# Side-chain substitutions in a minibinder against XerD

The starting design is a helical minibinder of 87 residues. Its target comes from Bacillales XerD, an integrase/recombinase, and may represent a single domain of that protein.

Target sequence: MLLSRAWEKYESDKKIEGFSPHTLKAYRLQATLLIRHFNDIEIGTLTTEQLKSYLSESSEQLKPSSLAHRIRFMKSLFRWSH

Starting binder sequence: QDEAAFKAYAEFLLRTFRKAIDQVREELGSGVADNMVRYFNEAFEKASKGVDLEEAFDFALESIKKKSKPDEYKGLLVAMFDAAPAQ

Co-folded model of the target and the binder:
Amino acid sequence: MLLSRAWEKYESDKKIEGFSPHTLKAYRLQATLLIRHFNDIEIGTLTTEQLKSYLSESSEQLKPSSLAHRIRFMKSLFRWSH
Amino acid sequence: QDEAAFKAYAEFLLRTFRKAIDQVREELGSGVADNMVRYFNEAFEKASKGVDLEEAFDFALESIKKKSKPDEYKGLLVAMFDAAPAQ
Repeated sequence: MLLSRAWEKYESDKKIEGFSPHTLKAYRLQATLLIRHFNDIEIGTLTTEQLKSYLSESSEQLKPSSLAHRIRFMKSLFRWSH
Repeated sequence: QDEAAFKAYAEFLLRTFRKAIDQVREELGSGVADNMVRYFNEAFEKASKGVDLEEAFDFALESIKKKSKPDEYKGLLVAMFDAAPAQ
């Protein structure tokens, strides 16, 4: 399953679970950036080490609150996918 | 409900930061960890008077970013990723 497809399913599931619009809006931005960074690869090929490296690389470009949203999103998505 | 979402996010941030600092203390030393806690607390207390918790947290982490070495800040972010609960 490609990251872009996984995001669509994840967003639909989390809306049903009652995630706030504010949270999902922040997560949609992070999903767009994640898909772009990894060239929309299959979600099953992503490792924790790749996600940590991505976070470390982006630390200069993003403000801390955006990085905190990124951390929260990636942990949630990775768990959801398993 | 927006109030419940902000409360959950704030609890996530503070819990994650607290656990991450324990890992920073172990890996980078008590001096680095104690400085980060001091930078965070001073900045967060000042900011929390007039802004929401997300902005206060951002201001506090920005203080750490500015006053820490780049590798120390990256270490904190990785520690936060490790410490963060999945939902």

All structures and binding effects described here come from computation, not measurement.

The binder sits on a mostly helical surface. From its helix 1, Tyr9 and Phe12 rest against target Arg72. In helix 3, Glu54 and Asp58 hydrogen-bond to target His69 and Ser65 respectively, while Leu61 and Glu62 meet target Pro64. Helix 4 lays Leu77 and Phe81 on a largely nonpolar patch and pairs Asp82 with target Lys52. Each variant is compared with its parent, the best design up to that point.

1. A86L enlarges an alanine in the binder's tail that rests on target Arg79. For this binder, the substitution is predicted to hinder binding, so Ala86 stays. Leu86 only grazes target Lys75 and Arg79, which suggests that the larger side chain cannot settle where the methyl group does.

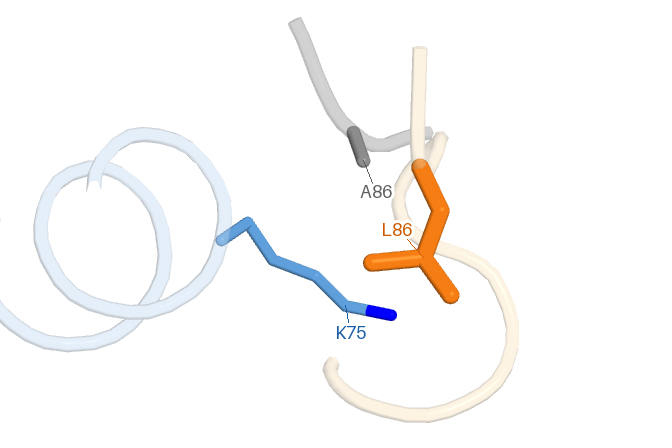
A86L beside target Lys75, with the parent laid onto the variant's pose, the old side chain in gray, the new one in orange and the target in blue. Only one of the repeated predictions is pictured each time, with dashes for its possible hydrogen bonds; the text follows the consensus of the predictions, so the two can differ.

2. F57Y adds a hydroxyl to a helix 3 ring that just brushes target Ala68. The variant is predicted to bind more tightly than the parent and is carried forward. Tyr57 lies against target Pro64, Ser65 and Ala68. A polar-tipped ring plausibly suits this partly polar surface, although the new contacts involve packing and no hydrogen bond appears.

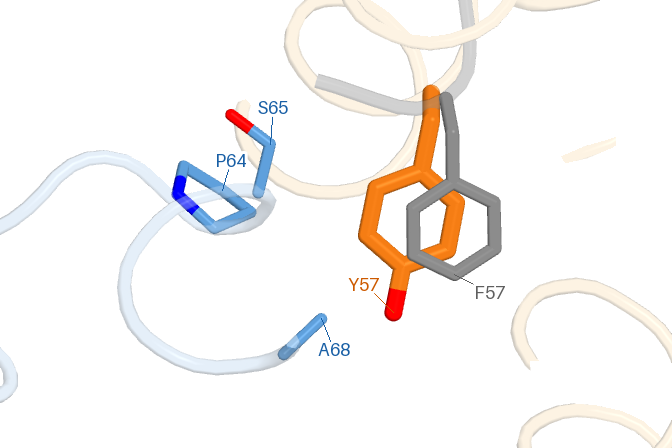
F57Y with target Pro64, Ser65 and Ala68.

3. L77M and F81L change helix 4 together. Leu77 touches target Ser59 and Leu67, while Phe81 spans target Thr48, Leu51, Lys52, Leu55, Met74 and Lys75. The computed result is a loss, and neither is kept. Met77 retains leucine's partners and binder Lys74 gains contact with target Glu60, but Leu81 no longer reaches Thr48 or Met74. Reduced coverage may be the cause, though the two effects cannot be separated.

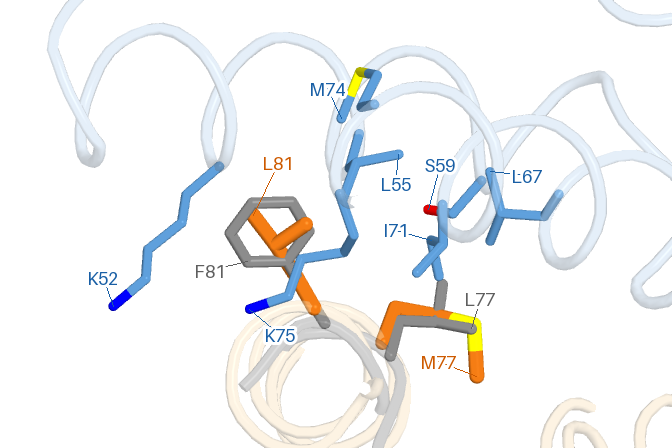
L77M and F81L among target Lys52, Leu55, Ser59, Leu67, Ile71, Met74 and Lys75.

4. K65R and P85Q alter two lightly engaged binder residues: Lys65 in helix 3 skims target Ser59 and Glu60, and Pro85 in the tail skims target Lys75. The pair is predicted to hinder binding greatly and is dropped. The variant cannot be placed reliably on the target, so no contacts are available to explain the loss or assign it to either substitution.

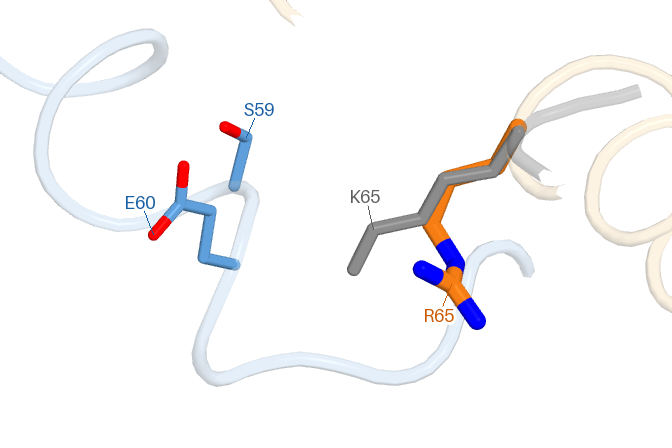
K65R with target Ser59 and Glu60.

5. A8L replaces a helix 1 alanine in faint contact with target Arg72, and D82L replaces the helix 4 aspartate that forms a salt bridge with target Lys52. This variant is expected to bind far less tightly than the parent, which stands. Leu8 finds no lasting partner, and Leu82 makes only a backbone hydrogen bond to target Lys75. Binder Asp58, Leu77 and Phe81 also lose some packing. Removal of the charge pair is a likely contributor, but Leu8 may share the blame.

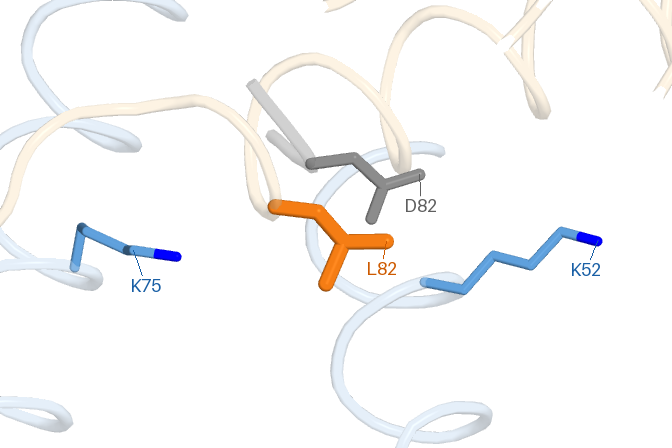
D82L with target Lys52 and Lys75.

6. K65L removes the charge from the binder lysine lying near target Ser59 and Glu60. The prediction is a large loss, and Lys65 is retained. Leu65 does pack against target Pro64, so a new nonpolar contact is no guarantee of improvement. A positive charge near the acidic Glu60 may be worth more.

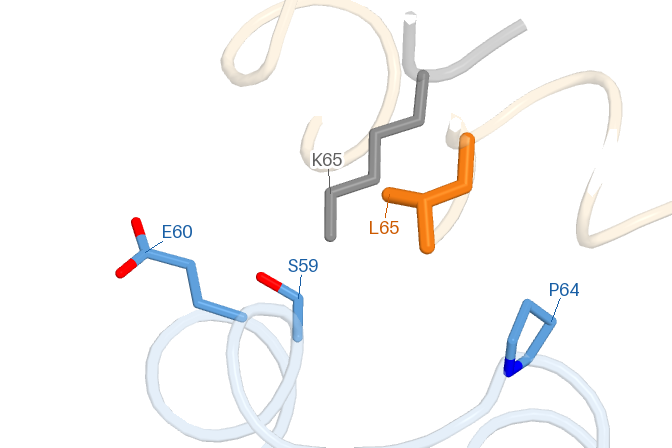
K65L with target Ser59, Glu60 and Pro64.

7. L61R puts a long, charged side chain in helix 3, where leucine rests on target Pro64. It is predicted to hinder binding severely and is set aside. Arg61 makes only glancing contact with target Leu62, Lys63, Pro64 and Leu67. Binder Lys65 and Lys74 pick up contacts with target Glu60, but these apparently cannot replace nonpolar packing on the proline ring.

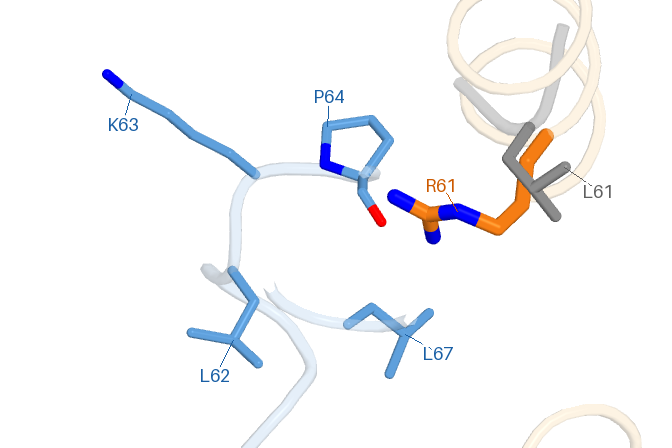
L61R with target Leu62, Lys63, Pro64 and Leu67.

8. L77I moves the branch point of the helix 4 side chain that touches target Ser59 and Leu67. The variant is modelled as binding far more tightly and becomes the parent. Ile77 keeps both partners and adds target Leu55, while binder Lys74 settles against target Glu60. Leucine and isoleucine are the same size, so the benefit probably comes from shape.

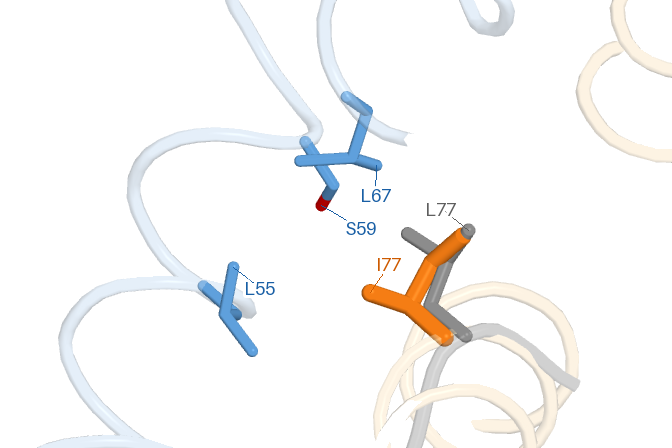
L77I with target Leu55, Ser59 and Leu67.

9. F12M swaps a helix 1 ring, which in this parent lies on target Ala68 and Arg72, for a flexible chain. The computed effect is a large loss, so Phe12 remains. Met12 holds only Arg72. Binder Tyr9 shifts its packing from target His69 to Arg72, and binder Tyr57 leaves target Pro64 and Ser65. The rigid ring seems to help position other interface side chains.

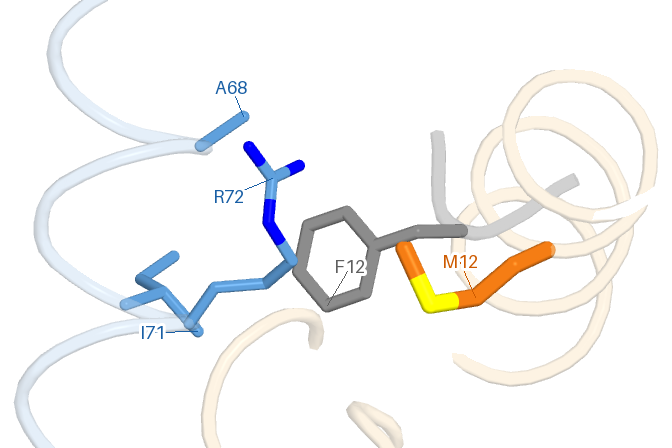
F12M with target Ala68, Ile71 and Arg72.

10. I77M places an unbranched side chain where the binder's isoleucine meets target Leu55, Ser59 and Leu67. Predicted binding suffers greatly, and Ile77 stays. Met77 touches only Leu67. The hydrogen bond from binder Glu54 to target His69 also disappears, as does a salt bridge from binder Lys74 to target Glu60. Compact branching probably fits this patch better than extra reach.

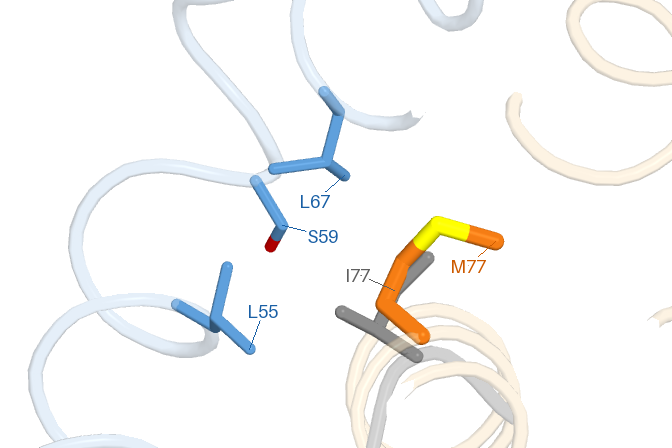
I77M with target Leu55, Ser59 and Leu67.

11. M80L changes a helix 4 residue that grazes target Ile71, and Q87L changes the binder's last residue, which has a backbone hydrogen bond to target Ser76. The variant is expected to bind much less tightly than the parent and is discarded. Both leucines preserve the earlier contacts, which leaves the loss unexplained.

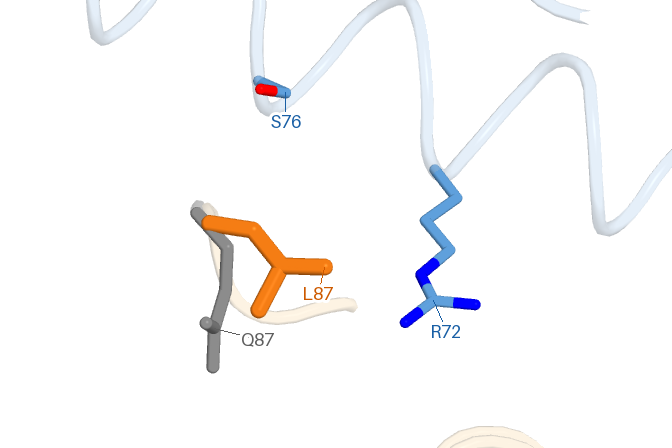
Q87L with target Arg72 and Ser76.

12. Y9F and Y57F each remove a hydroxyl from the binder. Tyr9 packs against and hydrogen-bonds to target His69, while Tyr57 lies on target Pro64 and Ser65. The calculation gives a loss, so both tyrosines stay. Phe9 contacts target Ala68, His69 and Arg72 without that hydrogen bond, Phe57 has no stable contact, and binder Gln87 loses its backbone bond to target Ser76. Variant 2 suggests that the change at position 57 contributes, while the share of Y9F is unknown.

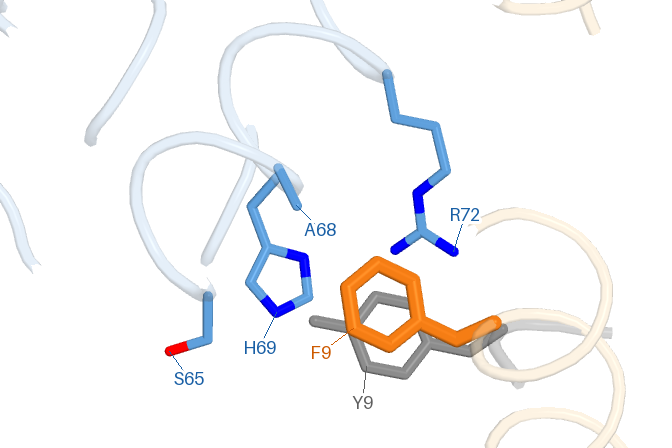
Y9F with target Ser65, Ala68, His69 and Arg72.

13. L61P substitutes proline for the helix 3 leucine that sits on target Pro64. It is predicted to hinder binding strongly and is not kept. No trustworthy bound arrangement emerges. Proline lacks the backbone amide hydrogen that a helix uses for hydrogen bonding, so distortion of helix 3 is a reasonable inference.

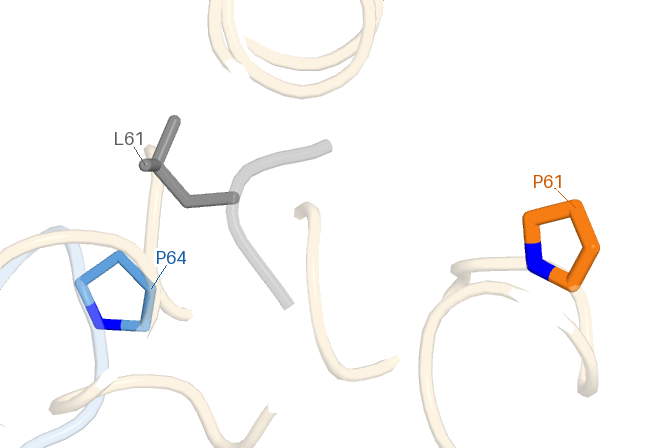
L61P near target Pro64, with the variant laid onto the parent's pose.

14. Q1S changes the binder's first residue, which has no settled target contact, and L61M changes the leucine on target Pro64. The variant is predicted to bind more tightly than the parent, and both substitutions are carried forward. Ser1 remains unengaged, and Met61 still rests on Pro64. Flexible methionine may mould better to that ring, but the partners are unchanged and neither substitution is tested alone.

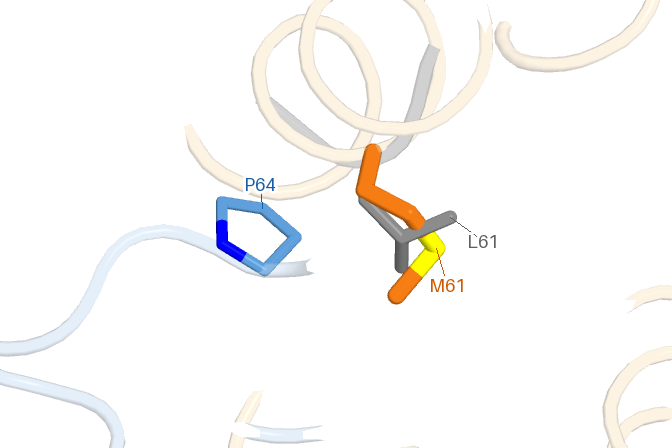
L61M with target Pro64.

15. D58S shortens a helix 3 aspartate that touches target Lys63 and Ser65 and hydrogen-bonds to both the backbone and side chain of Ser65. The computed outcome is essentially no change, so the parent keeps Asp58. Ser58 preserves the hydrogen bonds and now packs against target Pro64. Those bonds appear to matter more here than the negative charge.

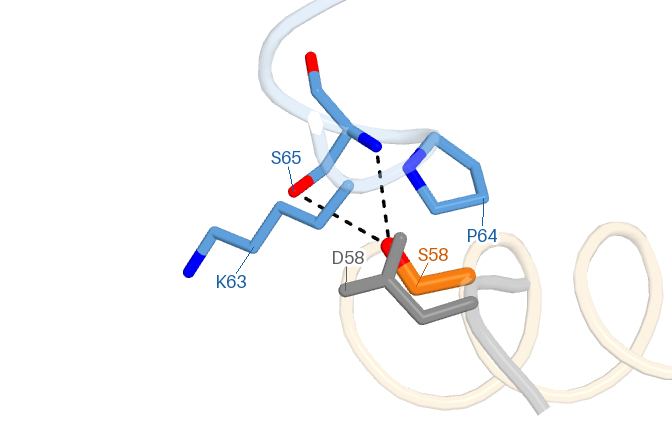
D58S with target Lys63, Pro64 and Ser65.

16. M61F brings an aromatic ring to the binder position where methionine contacts target Pro64. In the model it hinders binding greatly, and Met61 stays. Phe61 still touches Pro64, and binder Tyr9 and Lys65 gain contacts. However, binder Tyr57 comes off target Pro64 and Ser65, and binder Lys74 loses its packing on target Glu60. The bulky ring may crowd Tyr57, one helical turn away.

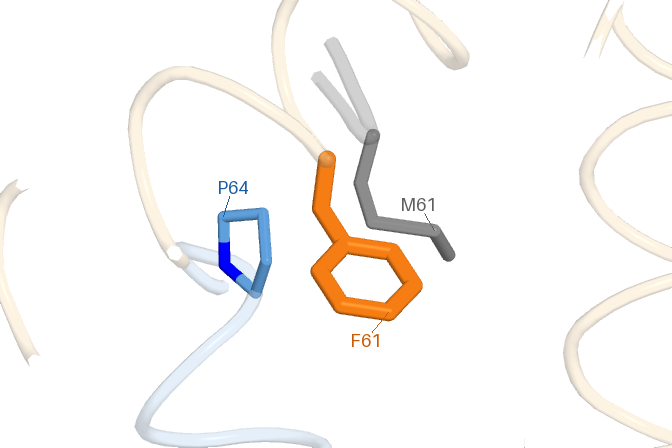
M61F with target Pro64.

The best design overall is variant 14, which carries Q1S, F57Y, L61M and L77I. It is predicted to bind far better than the starting design, and its interface is modelled with confidence.

Final binder sequence: SDEAAFKAYAEFLLRTFRKAIDQVREELGSGVADNMVRYFNEAFEKASKGVDLEEAYDFAMESIKKKSKPDEYKGLIVAMFDAAPAQ

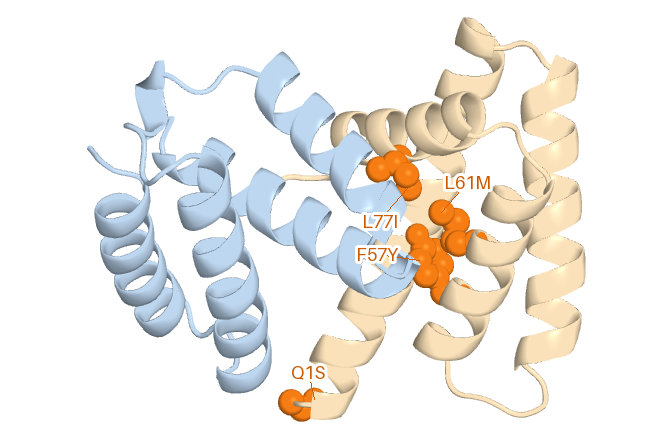
The whole final complex, with the target in pale blue, the binder in pale orange and the side chains that differ from the start as orange spheres.

Against this target, the predictions favor closely fitted packing in two places. Around target Pro64 and Ser65, they favor tyrosine at binder position 57, a hydrogen-bonding aspartate or serine at 58, and a flexible nonpolar side chain such as methionine at 61. On the patch around target Leu55, Leu67 and Met74, they favor isoleucine at binder position 77 and, less certainly, phenylalanine at 81.

Around those sites, the favored binder keeps an aromatic Phe12 against target Arg72, a charged Lys65 near target Ser59 and Glu60, and a small Ala86 by target Arg79. Paired substitutions give weaker support for keeping binder Tyr9 bonded to target His69 and binder Asp82 paired with target Lys52. The predictions argue against arginine, proline or phenylalanine at binder position 61, methionine at 12 or 77, and leucine at 65 or 86. They also disfavor K65R with P85Q and M80L with Q87L, so a light contact does not mean that a position is free to change.